# Side-chain requirements of a nanobody designed against FliS

The target is the flagellar secretion chaperone FliS from Bacillota.

Target sequence: MAINNPYQQYKQNSINTATPAELTLMLYNGAIKFSLMAKMAMEEKNIEKTNEAILRAQAIVQELNMTLNMDYEISKEFRALYTFVLEKLLDANIQKKTSIIDDEVMPILEGMRDNWKLAIEEAKKPAGVQNVGSANAGV

Starting nanobody sequence: EVKLVESGGGLVQPGGSLRLSCAASGSISSLLGVGWYRQTPGKQRDLVADIFRAGYITYGDSVKGRFTISRDNTKNTVYLQMNSLKPEDTAVYYCYGFDFLLNDYWGQGTQVTVSS

Here is the predicted structure of the unmutated complex.
Amino acid sequence: MAINNPYQQYKQNSINTATPAELTLMLYNGAIKFSLMAKMAMEEKNIEKTNEAILRAQAIVQELNMTLNMDYEISKEFRALYTFVLEKLLDANIQKKTSIIDDEVMPILEGMRDNWKLAIEEAKKPAGVQNVGSANAGV
Amino acid sequence: EVKLVESGGGLVQPGGSLRLSCAASGSISSLLGVGWYRQTPGKQRDLVADIFRAGYITYGDSVKGRFTISRDNTKNTVYLQMNSLKPEDTAVYYCYGFDFLLNDYWGQGTQVTVSS
């Protein structure tokens, strides 16, 4: 029997009512979390956990990449950044080098997350940021 | 709130095939990813395969080329086709999913035994 927790119900309602832009923000947060988990596993020299965390981070970035709407010009820039992050996650996993995560992966993911957060806040004003918010609008 | 129920496990000879099914009680398309882990006694669970909402698929190295994951959203079910089975594939296979907030959902597991 599942224990009903009001906090968990609140979190579930957040997903169910999230806009596509808010779901995208959740994906950035997920990619950041798994990239940090991969770094921690690398520091522990745990190859199995490293591989799993890298695969998870890559899958989330690929979700972002595969849901891009290429009708928007800015999506070309997003595709290039996602493609670069995918390559650097692979490089970090092959070399087992945490510096690749720190110096090449995390600045991009955190920068994109922060810019996306600003875009969501701007969309609450007249003349929204539809081009940015629509660039990753998935199905 | 999503519940995952596996089926299709059993005993099979080496070189044989099995198909596992995972039925979800909620909409399986509400999960960001869904797939399969396996566990042998005394070891940690290993990723077998998963499929993400947009269709991206990942396989564990030891099953790549032999196993195929697929999803049928109309039946709310994920499948794992396991071909060319080896004794090393003997394990409890768990259906596994996670949502956009990274909450985990696990099935009860189904036993697969590959024995000559």
């Amino acid at each position: 029997m599942a224990i009903n927790n009001p906090y968990q119900q609140y979190k579930q309602n957040s997903i169910n009512t999230a806009t596509p832009a808010e779901l995208t923000l959740m994906l950035y947060n997920g990619a950041i979390k798994f990239s940090l988990m991969a770094k921690m596993a690398m520091e522990e020299k745990n190859i199995e956990k490293t591989n799993e965390a890298i695969l998870r981070a890559q899958a989330i970035v690929q979700e972002l990449n595969m849901t891009l709407n290429m009708d928007y010009e800015i999506s070309k820039e997003f595709r290039a950044l996602y493609t670069f992050v995918l390559e650097k996650l692979l490089d970090a996993n092959i070399q087992k080098k945490t510096s690749i995560i720190d110096d090449e992966v995390m600045p991009i993911l955190e920068g994109m997350r922060d810019n996306w957060k600003l875009a969501i806040e701007e969309a609450k004003k007249p003349a929204g940021v539809q081009n940015v918010g629509s660039a990753n609008a998935g199905v | 709130e999503v519940k995952l129920v596996e089926s299709g496990g059993g005993l099979v000879q080496p070189g044989g095939s099995l198909r596992l099914s995972c039925a979800a009680s909620g909409s399986i398309s509400s999960l960001l990813g869904v797939g399969w882990y396996r566990q042998t006694p005394g070891k940690q669970r290993d990723l077998v395969a998963d499929i993400f909402r947009a269709g991206y698929i990942t396989y564990g190295d030891s099953v790549k080329g032999r196993f195929t994951i697929s999803r049928d959203n109309t039946k709310n079910t994920v499948y794992l086709q396991m071909n060319s089975l080896k004794p090393e594939d003997t394990a409890v296979y768990y259906c596994y999913g996670f949502d956009f907030l990274l909450n985990d959902y696990w099935g009860q597991g189904t036993q697969v035994t590959v024995s000559s």

All structures and effects on binding are computational predictions rather than measurements.

## The CDR loops and the FliS helices

The first candidate carries A54→G in the nanobody's CDR2 (numbering is sequential along each chain), and its predicted affinity is lower than that of the starting design, which remains the baseline. The backbone of A54 hydrogen-bonds to FliS E63, whereas the glycine variant cannot be placed reliably. Glycine may loosen the loop that presents this bond.

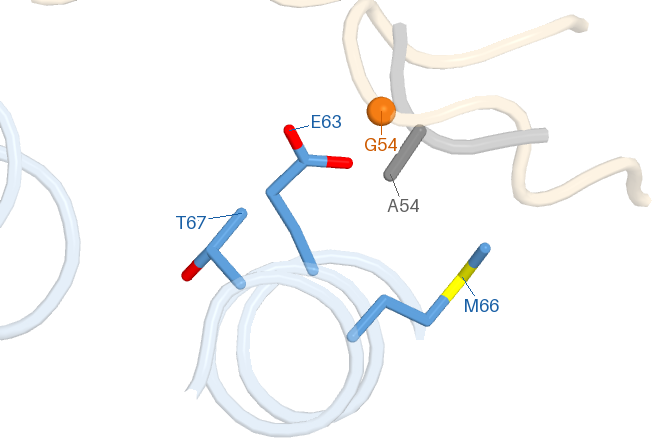
A54→G, with the old side chain in gray, the new residue in orange and target residues E63, M66 and T67 in blue. Dashes in these pictures mark polar contacts in a single prediction; a bond that most other predictions lack is treated as absent in the text.

V34→M, in CDR1, raises predicted affinity and becomes the baseline. Neither valine nor methionine keeps a persistent contact with the target, but binder S29 gains a hydrogen bond to FliS N16, and binder S30 now rests against FliS I15. The longer side chain plausibly acts indirectly, by adjusting how CDR1 sits.

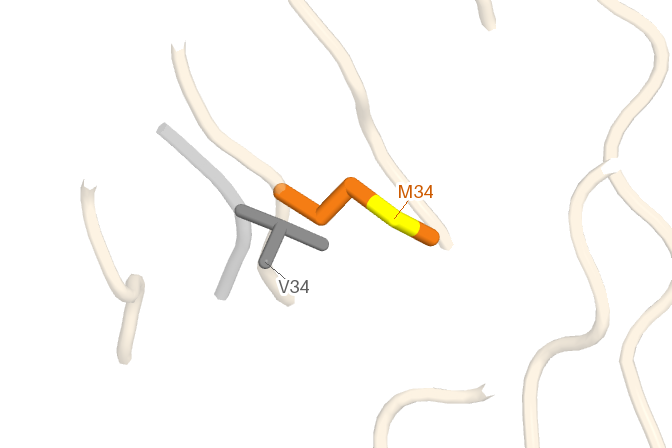
V34→M, with no target residue near enough to be drawn.

With F100→I in CDR3, predicted affinity is much lower, and the edit is discarded. Phenylalanine covers a hydrophobic patch formed by FliS I15, L23, M26 and L27. The variant yields no dependable model of the complex, but a smaller, branched side chain probably cannot span the same surface.

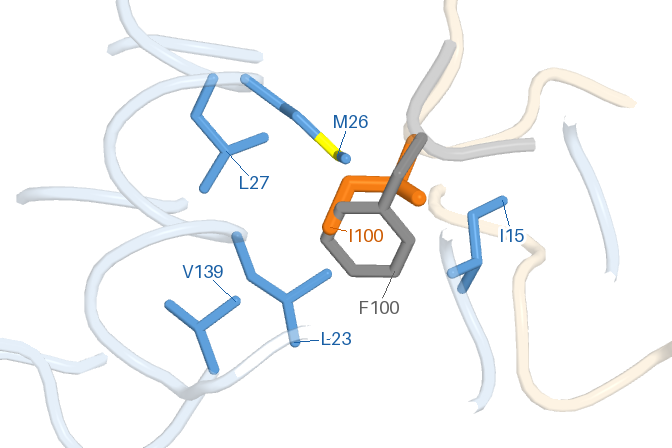
F100→I beside target residues I15, L23, M26, L27 and V139.

T58→I, in CDR2, gives higher predicted affinity and joins the baseline. Both side chains lie against FliS L55, so exchanging a hydroxyl for hydrocarbon likely gives this leucine a more compatible partner. The gain comes even though binder F52 loses touch with FliS I60.

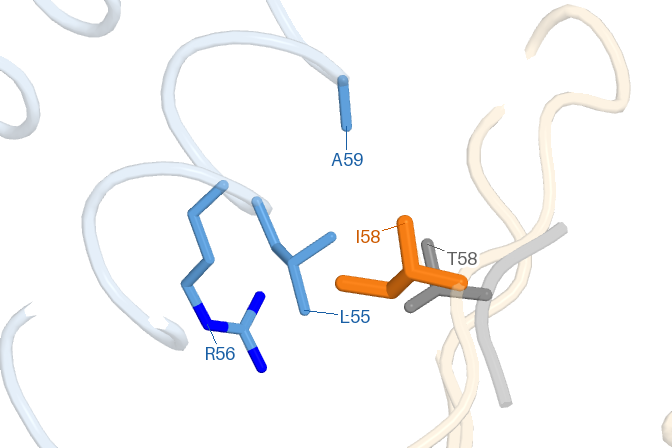
T58→I with target residues L55, R56 and A59.

## CDR3, CDR1 and the hydrophobic surface

The CDR3 edit F98→L increases predicted affinity and is carried forward. Phenylalanine only grazes FliS R56, whereas leucine settles against FliS F34, and binder L32 gains a contact with FliS I60. At this position, a smaller nonpolar residue appears to let the surfaces fit together more closely.

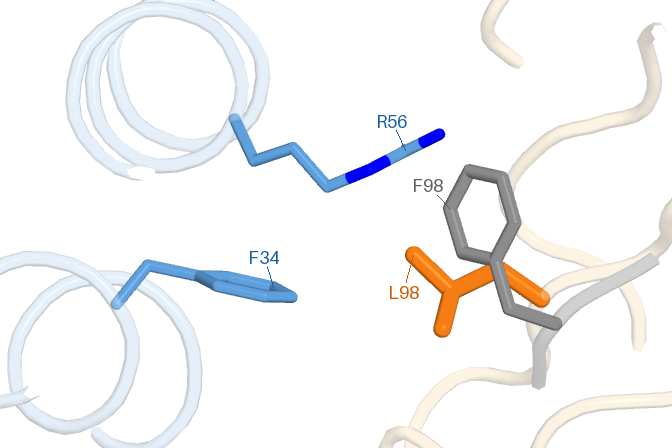
F98→L with target residues F34 and R56.

F100→Y leaves predicted affinity about the same, and the baseline keeps phenylalanine. Tyrosine meets the same FliS residues, I15, L23, M26 and L27. The shared aromatic ring seems to do the work, while the added hydroxyl is accommodated without evident benefit.

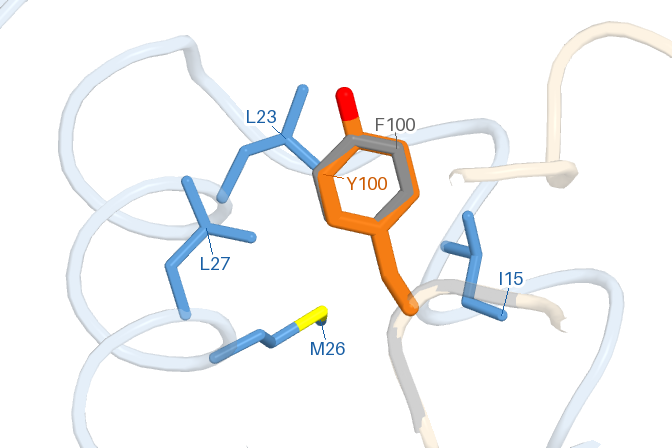
F100→Y beside target residues I15, L23, M26 and L27.

Removing that side chain with F100→G lowers predicted affinity sharply. Glycine makes only glancing contact with FliS I15 and M26 and no longer reaches L23 or L27. The loss spreads, as binder L32 parts from FliS I60 and E63, and binder D99 from FliS I15. New packing of binder F52 against FliS E63 and a hydrogen bond from binder Y96 to FliS R56 do not compensate, so the baseline stands.

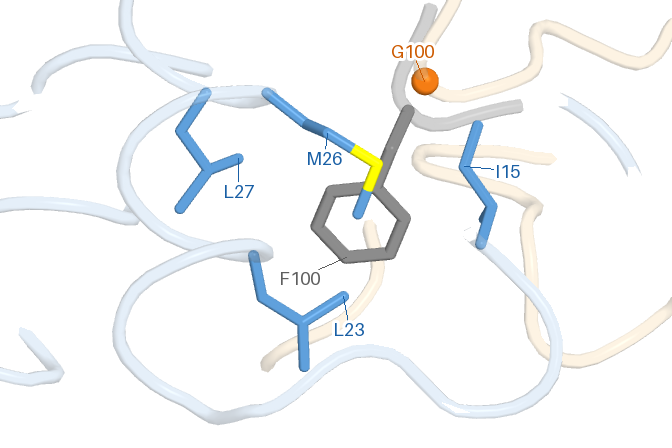
F100→G with target residues I15, L23, M26 and L27.

For S30→T in CDR1, predicted affinity is essentially unchanged, and serine stays. Either small hydroxyl-bearing residue touches FliS I15, and the extra methyl group of threonine finds no new partner.

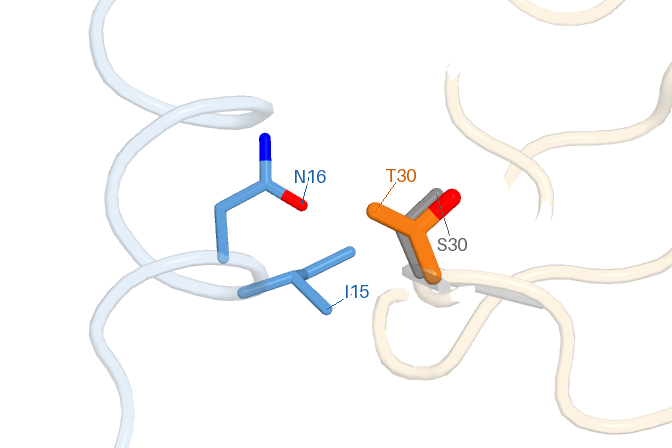
S30→T next to target residues I15 and N16.

The candidate bearing D99→M in CDR3 has far lower predicted affinity and is set aside. Aspartate lies against FliS I15, but methionine, although more hydrophobic, makes no lasting target contact. Binder S30 and F100 also lose FliS I15, and the hydrogen bond between binder S29 and FliS N16 disappears. The short, charged aspartate may help hold CDR3 and CDR1 in a shape that suits this part of the target.

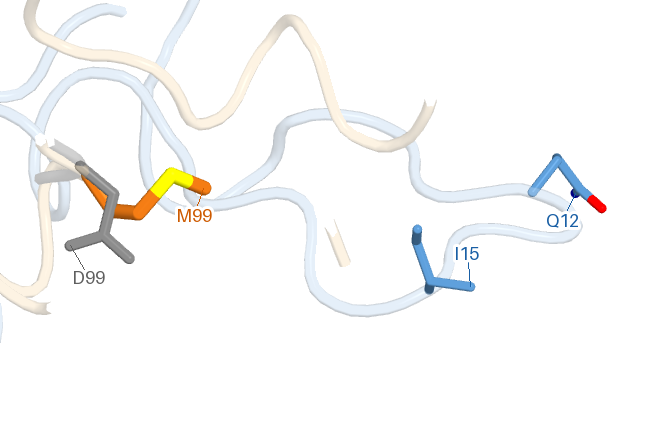
D99→M with target residues Q12 and I15.

## Packing along CDR2 and CDR3

In CDR2, I58→M reduces predicted affinity, so isoleucine is retained. In the current baseline it touches both L55 and R56 of FliS. Methionine keeps only the contact with L55, and the binder's framework residue L47 loses its packing against FliS E52. Taken with the earlier threonine, this suggests that the site favors a side chain that is both nonpolar and compactly branched.

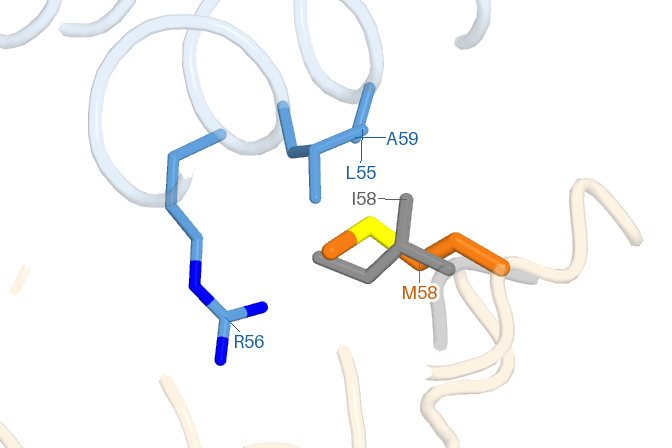
I58→M beside target residues L55, R56 and A59.

L102→R, in CDR3, brings a large fall in predicted affinity and is not kept. Leucine nestles against FliS G30, K33 and F34, where the target's glycine leaves room on the helix surface. The arginine variant has no trustworthy modelled arrangement, so any explanation is tentative, but a long cationic side chain would likely sacrifice nonpolar packing and be repelled by FliS K33.

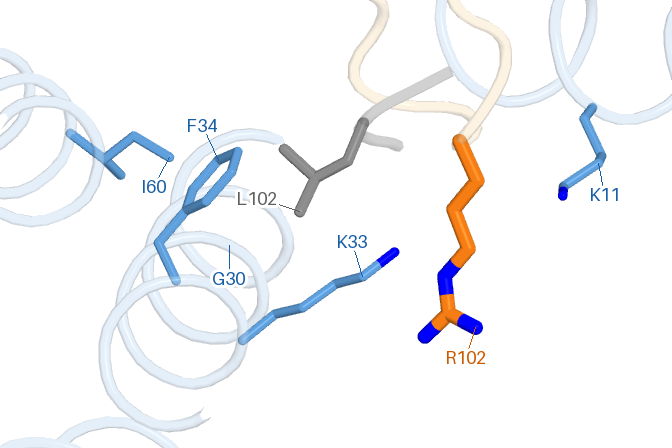
L102→R laid onto the earlier design's pose, with target residues K11, G30, K33, F34 and I60.

With R53→M in CDR2, predicted affinity is much lower than the baseline's, and arginine remains. Arginine merely brushes FliS E63, while methionine forms a backbone hydrogen bond to it and touches FliS V139. Binder F52 also gains contact with FliS E63. These apparent gains do not explain the result, although losing a positive charge near the target's glutamate may contribute.

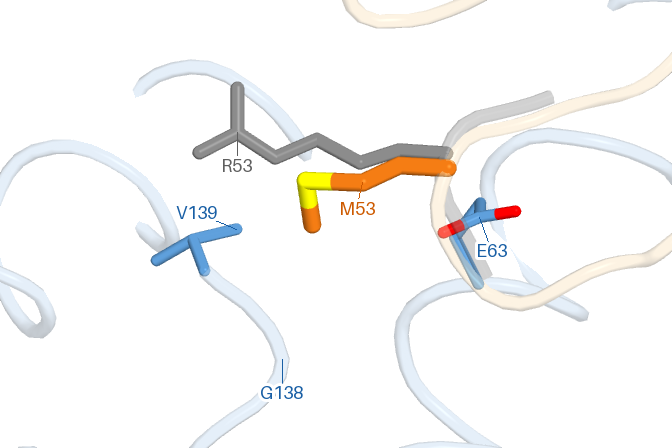
R53→M with target residues E63, G138 and V139.

L101→Y lowers predicted affinity, leaving the baseline as it is. This CDR3 leucine bridges FliS I15 and M26, whereas tyrosine retains only M26, and binder D99 loses FliS I15 as well. The ring tolerated at position 100 may be too bulky or rigid one residue further along.

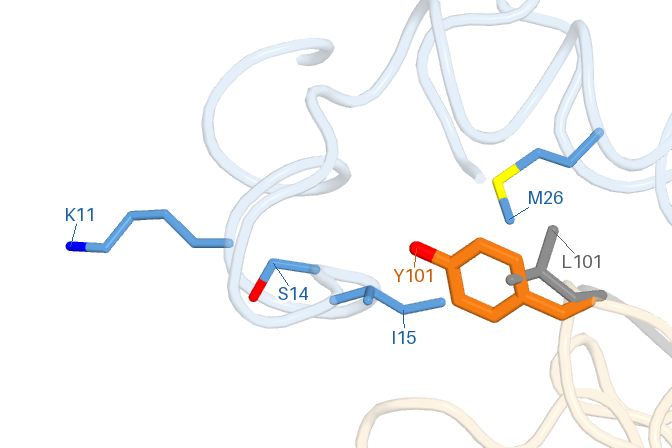
L101→Y beside target residues K11, S14, I15 and M26.

The CDR2 edit F52→V makes little difference to predicted affinity and is not adopted. Phenylalanine sits against FliS A59, while valine only skims A59 and E63. Meanwhile, binder D50 gains packing against FliS R56, and the backbone of binder R53 hydrogen-bonds to FliS E63. These adjustments may offset the loss of the ring.

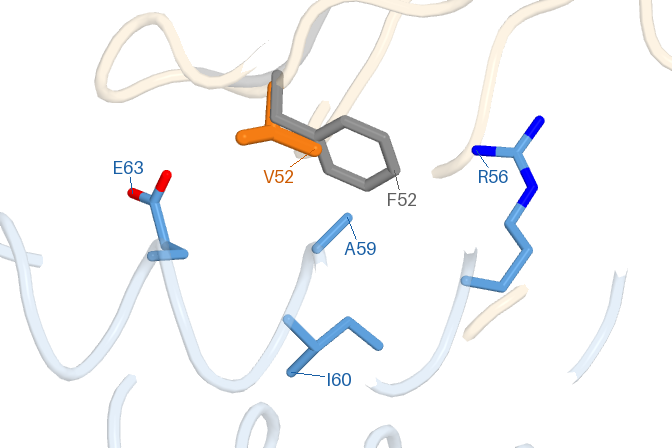
F52→V with target residues R56, A59, I60 and E63.

F100→L results in much lower predicted affinity, and phenylalanine is kept. Of the FliS patch comprising I15, L23, M26 and L27, leucine holds only M26. Together with the isoleucine, glycine and tyrosine candidates, this implies that the position depends on the breadth of an aromatic ring, beyond hydrophobicity alone.

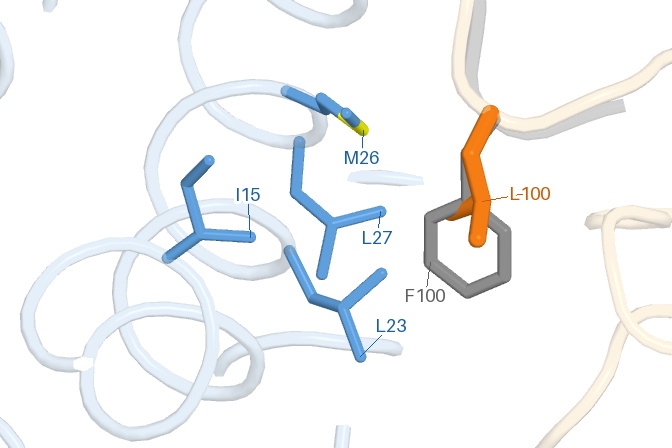
F100→L beside target residues I15, L23, M26 and L27.

## The interface as a whole

The best design carries V34→M + T58→I + F98→L, and its predicted affinity is much higher than that of the starting nanobody. Its interface is modelled with confidence.

Final sequence: EVKLVESGGGLVQPGGSLRLSCAASGSISSLLGMGWYRQTPGKQRDLVADIFRAGYIIYGDSVKGRFTISRDNTKNTVYLQMNSLKPEDTAVYYCYGLDFLLNDYWGQGTQVTVSS

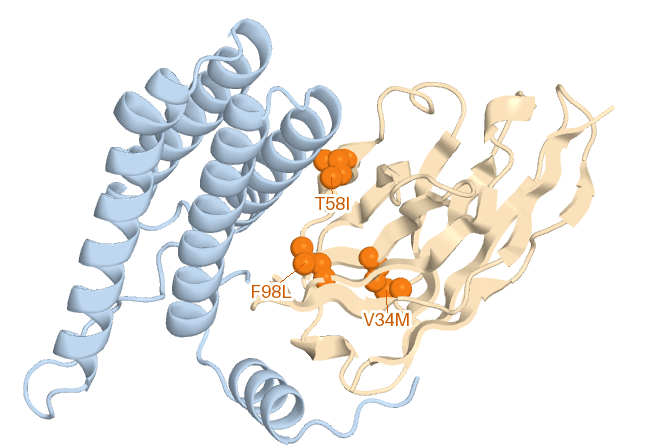
The final complex, with FliS in pale blue, the nanobody in pale orange and the side chains that differ from the start as orange spheres.

The predictions favor a binder whose CDR3 closely matches the hydrophobic surface of FliS. Binder position 100 needs an aromatic ring, phenylalanine or tyrosine, over target I15, L23, M26 and L27. Leucine suits position 101 beside target I15 and M26, and positions 98 and 102 around target F34. Aspartate at binder position 99 and methionine at 34 are also favored, probably because they support the loops.

In CDR2, the preferred residues are isoleucine at 58 against target L55, and arginine at 53 and alanine at 54 near target E63. Binder Y37 hydrogen-bonds to target E52 and R56, and binder D50 forms a salt bridge with the same arginine, in both the starting and final models, although no edit tests their importance. Binder positions 30 and 52 tolerate threonine and valine, respectively.

The predictions argue against aliphatic residues at 100, glycine at 54 or 100, tyrosine at 101, arginine at 102, and methionine at 53, 58 or 99. Added hydrophobicity is expected to help only where the side chain's shape fits and the surrounding loops stay in place.